# Side-chain recognition between a minibinder and a Myxococcales carrier domain-containing protein

The target is a carrier domain-containing protein from a Myxococcales bacterium, and the sequence used here may represent a single domain of it. Its designed partner is a helical minibinder of 63 residues.

Target sequence: MPLKTGGGSSPERLAEIHSDLVMILRDHCELPGDWAPSTRLQADLGLDSMGLLNFALEVENHFQVFLNEPPDQPPETLREVAELVAQALDSLA

Starting binder sequence: SDDEELERLIERLREAAGDDVELGREYVDFFREVWEKFGPSAAQRILQFLRRVIAELRREAAQ

Structure prediction before any mutation:
Amino acid sequence: MPLKTGGGSSPERLAEIHSDLVMILRDHCELPGDWAPSTRLQADLGLDSMGLLNFALEVENHFQVFLNEPPDQPPETLREVAELVAQALDSLA
Amino acid sequence: SDDEELERLIERLREAAGDDVELGREYVDFFREVWEKFGPSAAQRILQFLRRVIAELRREAAQ
């Protein structure tokens, strides 16, 4: 029996996803910076509704996934986005 | 055709905006950009969400 499967994502995988999110913010959202995983999308990056949608679409395009969020609980931080990306990638498998 | 489908979807955004022409224009412009950059499938996926946001903004403005 496998020891542990699904524990979300390994720290290494999440760190790789996070690095890509920072690159996306820099290259496609005009938000360069050394953004930590705890960075908040609205409060720290200043994204409004359209900015959040544009970021989500850029993320989906980069990772080739769909980020189907419940509309009542959107992600607050980059860490939460990375976790959603990891979950979406697992769903493709 | 793609042009006809785009215009049909844009009309649904305008219907949600009603007589608030500036709100409608803002969301139609965003929708066109998504269509051009990410394709028709991506644009169609966000259409219902955009209509809900428009409706909420109109309700708030009706005060």
């Amino acid at each position: 029996m496998p020891l542990k499967t699904g524990g979300g994502s390994s720290p290494e995988r999440l760190a790789e996803i996070h690095s890509d999110l920072v690159m996306i913010l820099r290259d496609h959202c005009e938000l360069p910076g050394d953004w930590a995983p705890s960075t908040r999308l609205q409060a720290d990056l200043g994204l409004d509704s359209m900015g959040l949608l544009n970021f989500a679409l850029e993320v989906e395009n980069h990772f080739q996934v769909f980020l189907n969020e419940p509309p009542d609980q959107p992600p607050e931080t980059l860490r939460e986005v990375a976790e959603l990306v990891a979950q979406a990638l697992d769903s493709l498998a | 055709s793609d042009d006809e489908e785009l215009e049909r979807l844009i009309e649904r955004l305008r219907e949600a905006a009603g007589d608030d022409v500036e709100l409608g224009r803002e969301y139609v412009d965003f929708f066109r950009e998504v269509w051009e950059k990410f394709g028709p499938s991506a644009a169609q996926r966000i259409l219902q969400f955009l209509r809900r946001v428009i409706a909420e903004l109109r309700r708030e403005a009706a005060q």

The site on the target is largely helical. M50, L53, A56 and L57 form a hydrophobic patch, bordered by the polar H28, N54 and N61 and the acidic E58 and E60. An adjoining loop, running from Q64 to P71, contributes the aromatic F66 and another acid, E69.

The starting binder meets this site with its second and third helices. From helix 2, E26, Y27 and F30 gather around target M50, while V34, K37 and F38 lie over the region of target L57 and E58. From helix 3, F49 and L50 rest against target L53, and R45 reaches target E60 and F66.

All structures and effects on binding described here come from computation, with none measured experimentally. Each mutant is made from the running best and compared with it.

## F30->L

The substitution F30->L, in binder helix 2, ranks far worse than the starting design. The phenylalanine lies against target M50 and L53, whereas the leucine mutant cannot be placed reliably on the target, so its contacts are unknown. Leucine is also hydrophobic, which suggests that the size or flat face of the ring matters here. The starting design remains the running best.

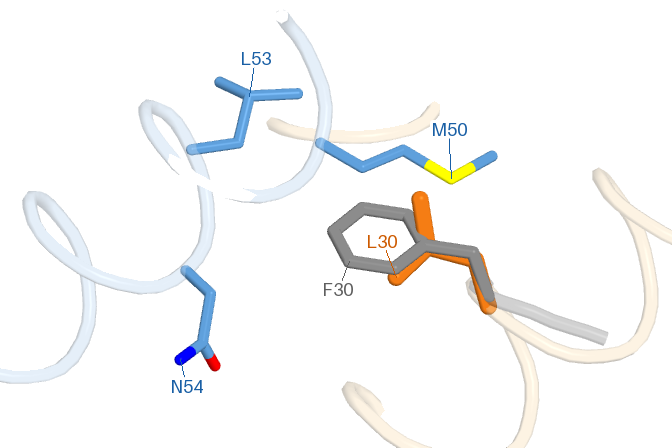
F30->L beside target M50, L53 and N54, with the mutant laid onto the earlier pose; the old side chain is gray, the new one orange and target residues blue. Each close-up shows one of several predicted models, with close polar atoms joined by dashes; the text goes by what most predictions agree on, which may be fewer bonds.

## Y27->F

Predicted binding is greatly reduced by Y27->F, a turn earlier in helix 2, and the tyrosine stays. Binder Y27 contacts target M50. Phenylalanine lacks only the hydroxyl, yet no dependable arrangement of the complex emerges for this mutant. The tyrosine shows no hydrogen bond to the target in the starting design, so its contacts do not explain the size of the loss.

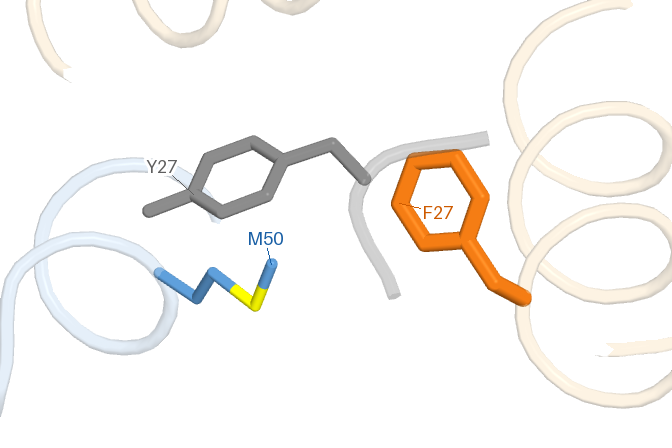
Y27->F beside target M50, with the mutant laid onto the earlier pose.

## V34->K

V34->K, also in helix 2, is predicted to be beneficial. The valine offers only a hydrophobic contact with target L57. Lysine preserves that contact and adds a hydrogen bond to target N54 and a salt bridge to E58. A hydrocarbon stem with a charged tip seems well suited to this boundary between nonpolar and acidic surface.

The binder also shifts: its Y27 gains target L53, its F30 gains L57 and its K37 forms a hydrogen bond to H28, while its E26 draws away from M50. The mutant becomes the running best.

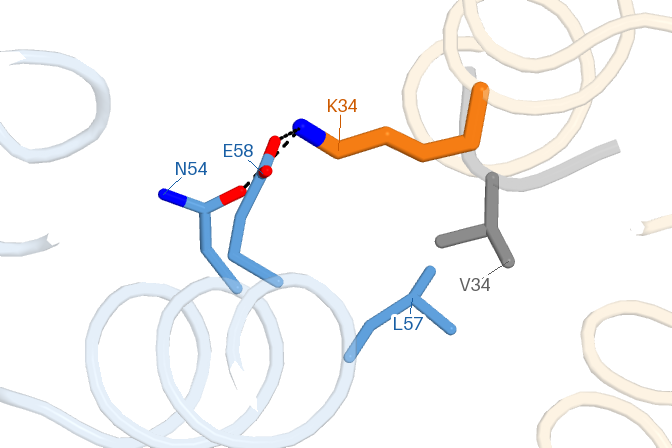
V34->K with target N54, L57 and E58.

## E26->R

The charge reversal E26->R in helix 2 ranks far better and is carried forward alongside K34. Both the glutamate and the arginine merely graze target M50, so direct contacts do not account for the gain. Longer-range electrostatics is a possible cause, since exchanging a negative charge for a positive one should ease the approach to an acidic site.

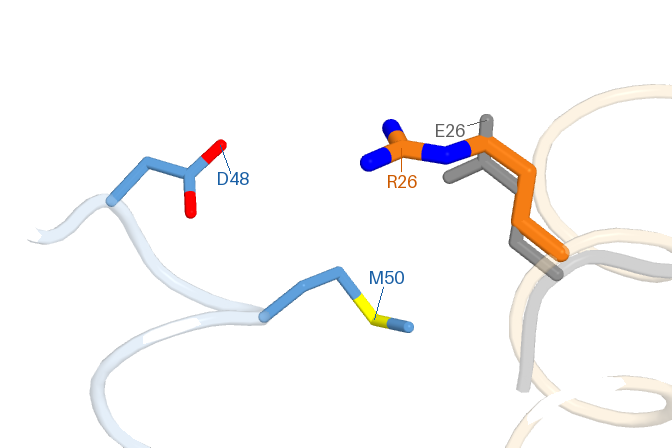
E26->R with target D48 and M50.

## K34->V

With R26 in place, the reversion K34->V ranks worse. Valine still touches target L57 but cannot supply the hydrogen bond to N54 or the salt bridge to E58. The binder shifts, bringing its L50 against target L53 and giving up the contacts that its Y27, F30 and K37 acquired with the lysine. Lysine is thus preferred to valine with either charge at binder position 26, and it is retained.

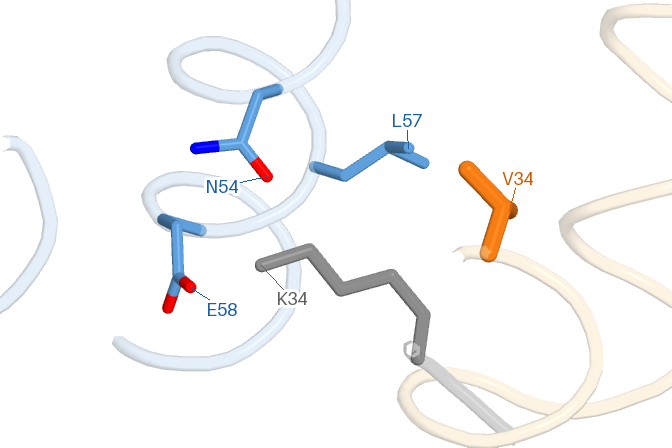
K34->V with target N54, L57 and E58.

## F49->R

Predicted binding is improved by F49->R, in binder helix 3. The phenylalanine lies across target L53, A56, L57 and E60, with no means of balancing the charge of E60. Arginine maintains contact with both leucines and forms salt bridges to target E60 and E69. As at position 34, the advantage probably comes from a side chain that serves both the hydrophobic patch and its acidic rim.

Nearby, binder R52 gains a hydrogen bond to the backbone of target E69. Binder K34 and R45 lose touch with target L57, and R45 gives up its salt bridge to E60. The running best now carries R26, K34 and R49.

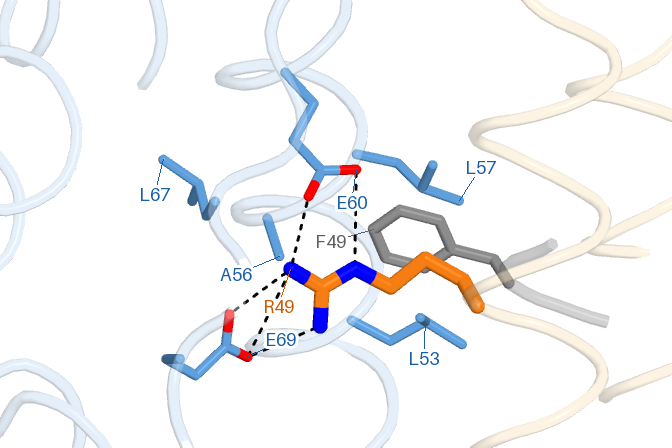
F49->R with target L53, A56, L57, E60, L67 and E69.

## R45->G

R45->G, in helix 3, is predicted to be deleterious and is not kept. In the running best, the arginine extends along target E60, Q64 and F66 and forms a hydrogen bond to N61. Glycine only brushes target F66 and N68, and the binder adopts a different pose. The side chain may help to set the binder's position against the loop, and glycine could also loosen the helix.

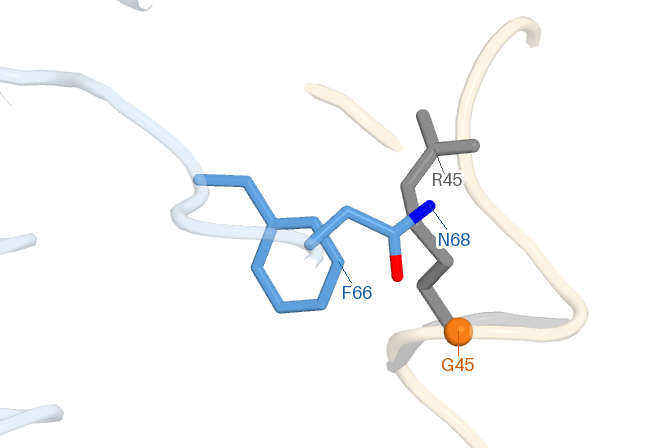
R45->G with target F66 and N68, the old binder laid onto the new pose.

## F30->W

Enlarging the ring through F30->W gives a mutant that ranks worse. Tryptophan covers the same target residues that phenylalanine now does: M50, L53, N54 and L57. Around it, binder K34 and I46 gain contact with target L57, while R49 loses it. The extra bulk may disturb the fit of these neighbors, although the contacts offer no clear explanation. F30 is retained.

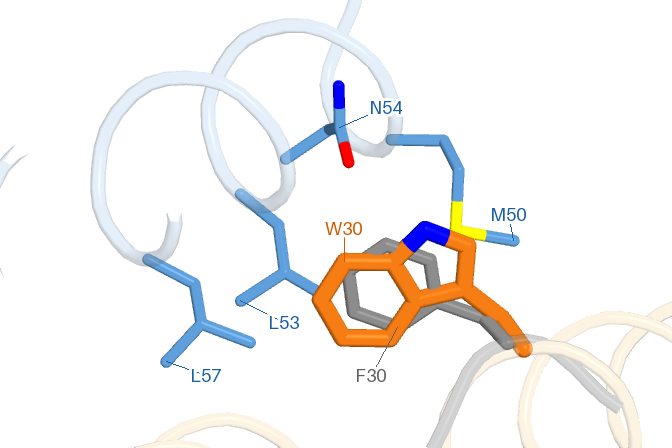
F30->W with target M50, L53, N54 and L57.

## F30->Q

The polar replacement F30->Q is predicted to be strongly deleterious, and the running best stands. The ring's contacts with target M50, L53, N54 and L57 disappear, and glutamine instead forms a hydrogen bond to target E58 in a different binding arrangement. An amide is presumably a poor cover for the hydrophobic patch, and the new polar contact does not appear to compensate.

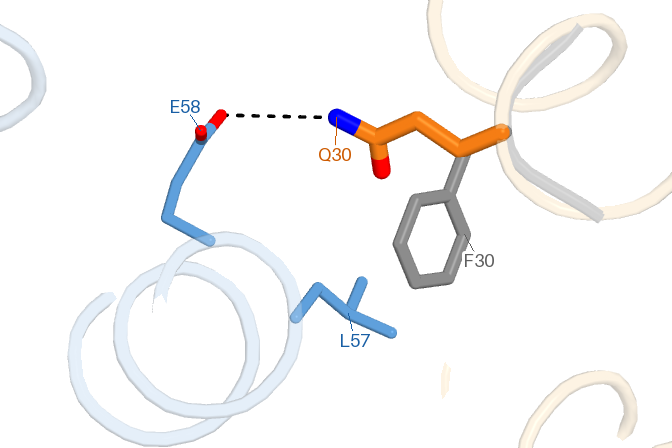
F30->Q with target L57 and E58, the old binder laid onto the new pose.

## F31->W

At the next position in helix 2, F31->W ranks far worse and is set aside. Phenylalanine contacts target L53, whereas tryptophan meets L57 as the binder slides. Binder F30 leaves target M50 and L53 for N61, binder Y27 trades L53 for a hydrogen bond to N54, and binder K34 gains a salt bridge to E60. The larger ring seems to push the helix out of register with the hydrophobic patch.

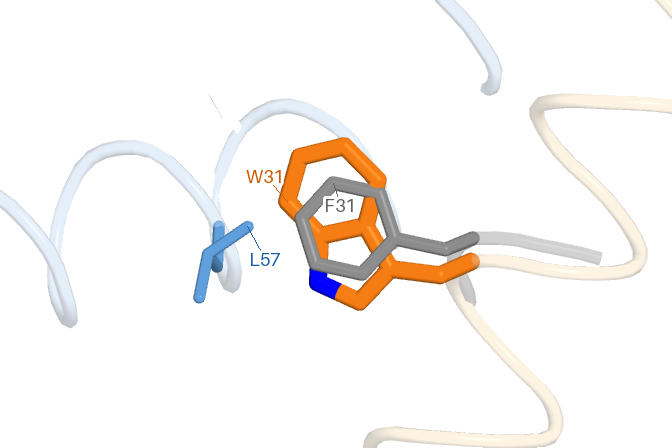
F31->W with target L57, the old binder laid onto the new pose.

## R49->Y

Predicted binding is sharply reduced by R49->Y in helix 3. Tyrosine lies over target L53, A56, L57 and E60 and forms a hydrogen bond to E60, but the arginine's salt bridges to E60 and E69 are gone. Binder R52 also loses its hydrogen bond to the E69 backbone. Binder R45 leaves target Q64 and recovers its contact with L57 and its salt bridge to E60. A neutral hydroxyl apparently cannot stand in for the charge at position 49, and R49 stays.

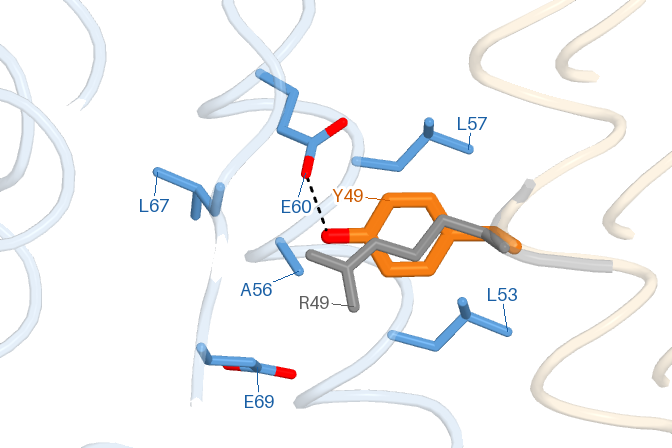
R49->Y with target L53, A56, L57, E60, L67 and E69.

## R49->W

The mutant R49->W ranks worse than the running best and is not adopted. Like tyrosine, tryptophan contacts target L53, A56, L57 and E60 and replaces the salt bridges with a hydrogen bond to E60. Phenylalanine, tyrosine and tryptophan all fall short of arginine here, which suggests that pairing with the target's glutamates is worth more than broader aromatic coverage.

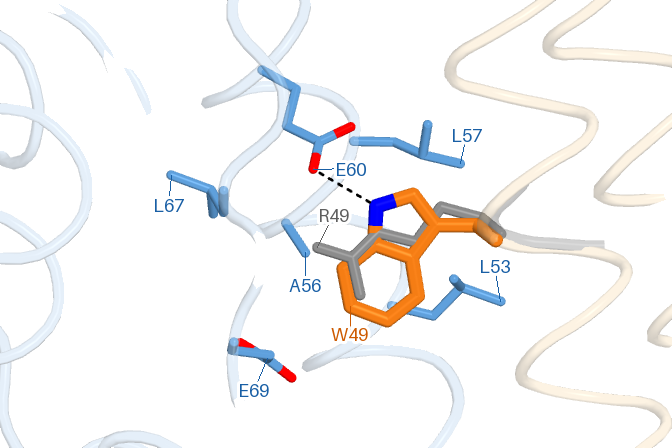
R49->W with target L53, A56, L57, E60, L67 and E69.

## Y27->A

Y27->A, a truncation in helix 2, is predicted to be highly deleterious. Tyrosine rests on target M50 and L53, while alanine scarcely reaches M50. The binder shifts so that its K34 and I46 meet target L57 and its L50 meets L53, but its F31, F38 and R45 lose L53, E58 and E60, respectively. The ring probably helps to seat this end of the helix, although the earlier phenylalanine mutant indicates that a ring alone is insufficient. Y27 is kept.

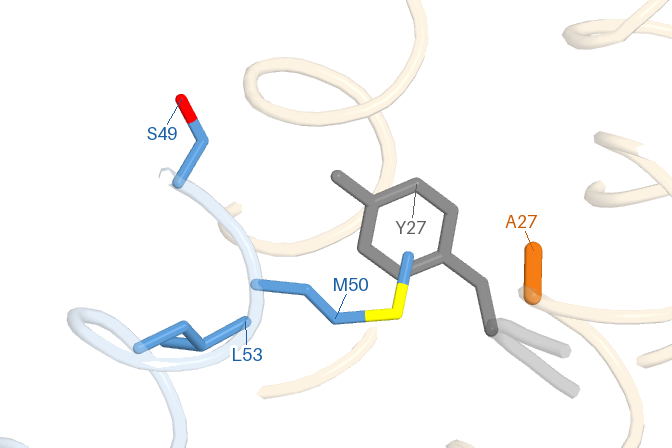
Y27->A with target S49, M50 and L53.

## R45->Q

R45->Q ranks far worse, leaving the running best as it is. The arginine's contacts with target E60, N61 and Q64 are lost, and glutamine settles against F66 and N68 with the binder docked differently. As with glycine, the side chain may be too small to span the target's helix and loop together. The contacts do not reveal why glutamine carries the larger penalty.

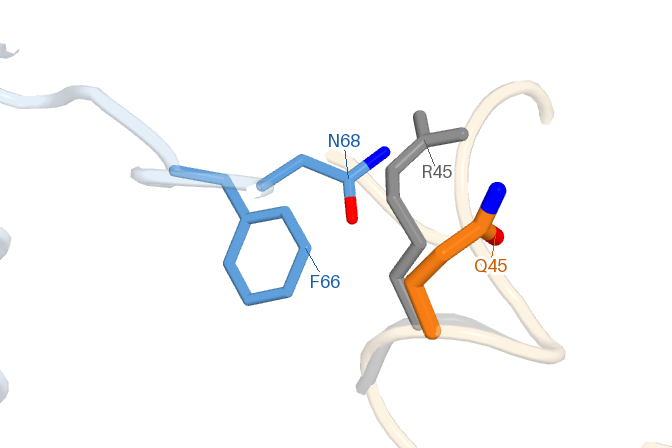
R45->Q with target F66 and N68, the old binder laid onto the new pose.

## K37->L

Predicted binding is essentially unchanged by K37->L in helix 2. The lysine forms a hydrogen bond to target H28 and a salt bridge to E58, whereas leucine makes no persistent contact with the target. Polar interactions at the edge of an interface often yield little because water competes for them, and binder K34 already pairs with E58. Either factor could make K37 dispensable. With no gain from the substitution, the lysine remains.

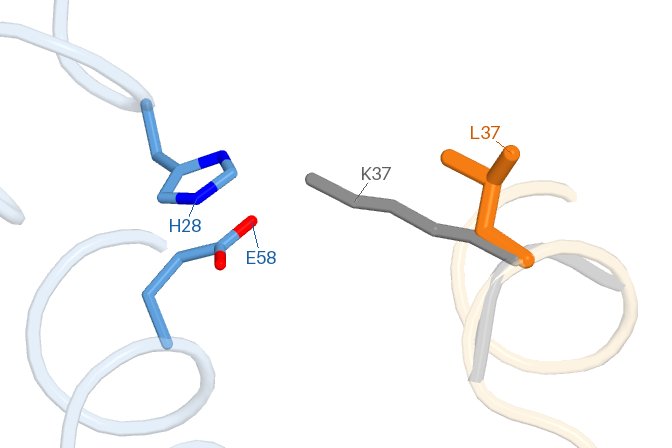
K37->L with target H28 and E58.

## R45->Y

The aromatic substitution R45->Y is predicted to be neutral. Tyrosine preserves the arginine's contacts with target E60, Q64 and F66 and adds V65. In place of the hydrogen bond to N61, it bonds to the backbone of Q64 and V65. Elsewhere, binder A42 gains target N61 and binder V53 loses target L53.

Taken with the glycine and glutamine mutants, this result implies that position 45 needs a large, hydrogen-bonding side chain but can do without a charge. The running best keeps R45.

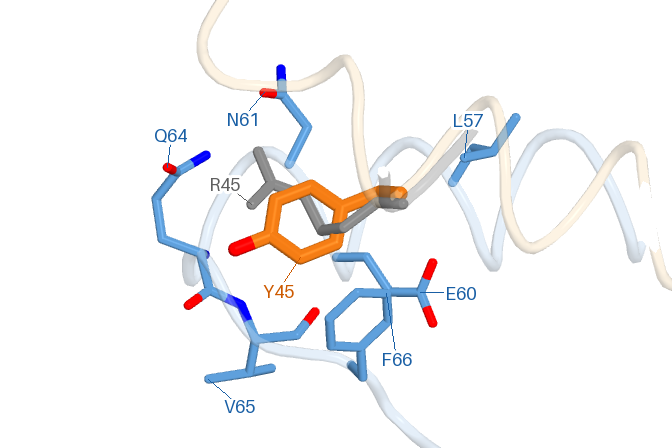
R45->Y with target L57, E60, N61, Q64, V65 and F66.

## F30->V

F30->V ranks far worse and is discarded. Where phenylalanine spans target M50, L53, N54 and L57, valine makes only a glancing contact with M50. Binder F31 loses target L53 and binder R45 loses E60, although binder K34 and L50 pick up L57 and L53, respectively. The short, branched side chain probably leaves much of the patch poorly covered, and valine is also less favorable in a helix.

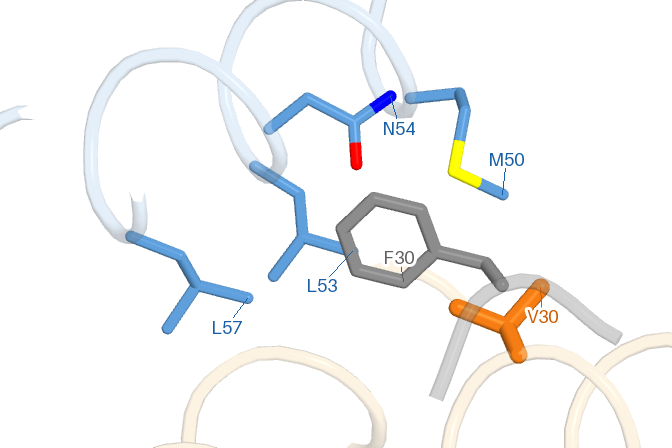
F30->V with target M50, L53, N54 and L57.

## Q48->A

In helix 3, Q48->A ranks about the same as the running best and is not carried forward. Glutamine and alanine both lie against target F66. The contact therefore seems to need only the part of the side chain nearest the backbone, with little contribution from the amide.

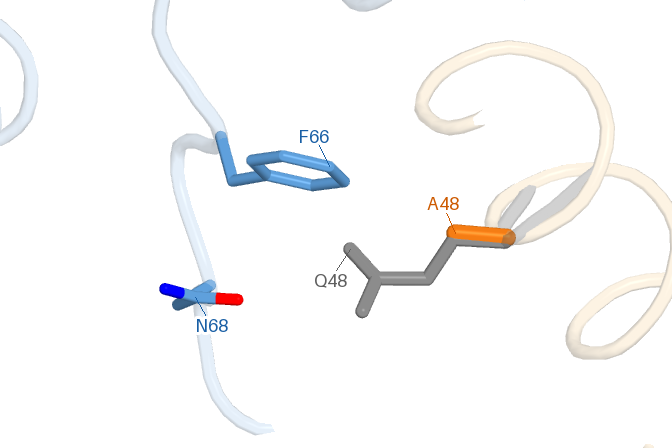
Q48->A with target F66 and N68.

## F30->Y

Adding a hydroxyl through F30->Y greatly reduces predicted binding. Of the phenylalanine's contacts with target M50, L53, N54 and L57, tyrosine keeps only L57, and it forms a hydrogen bond to target E60 in a different pose. Burying a hydroxyl against nonpolar side chains is costly, which may explain why the ring moves toward a polar partner. F30 stays.

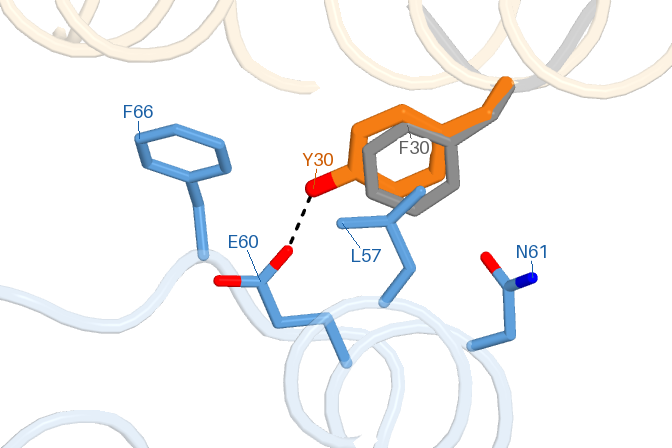
F30->Y with target L57, E60, N61 and F66, the old binder laid onto the new pose.

## The final design

The best design overall combines E26->R, V34->K and F49->R. It ranks far better than the starting design, and its interface is predicted with confidence.

Final binder sequence: SDDEELERLIERLREAAGDDVELGRRYVDFFREKWEKFGPSAAQRILQRLRRVIAELRREAAQ

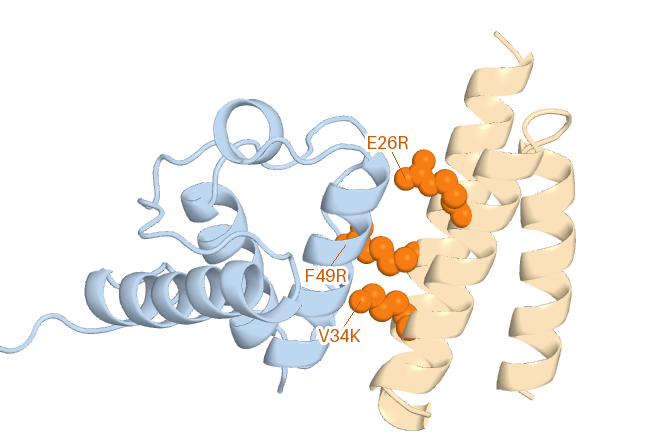
The whole final complex, with the target pale blue, the binder pale orange and the side chains introduced by E26->R, V34->K and F49->R as orange spheres.

## What the target wants from a binder

The predictions favor a closely fitted aromatic cluster over target M50, L53 and L57, supplied by binder Y27, F30 and F31. At position 30, phenylalanine outranks the aliphatic, polar and larger aromatic replacements tried. Position 27 favors tyrosine over phenylalanine or alanine, and position 31 favors phenylalanine over tryptophan.

Around this cluster, the predictions favor long, positively charged side chains: binder K34 toward target N54 and E58, and binder R49 across the leucines toward target E60 and E69. Arginine is also strongly preferred to glutamate at binder position 26, possibly through its charge. Facing the target's loop, position 45 calls for size and hydrogen bonding, which either arginine or tyrosine provides. Positions 37 and 48 appear more permissive, tolerating leucine and alanine, respectively.

By the same predictions, the changes to avoid are resizing the central rings, adding polarity at position 30, shortening the side chain at 45, and placing uncharged residues at 34 or 49, where they forgo salt bridges to the target's acidic rim.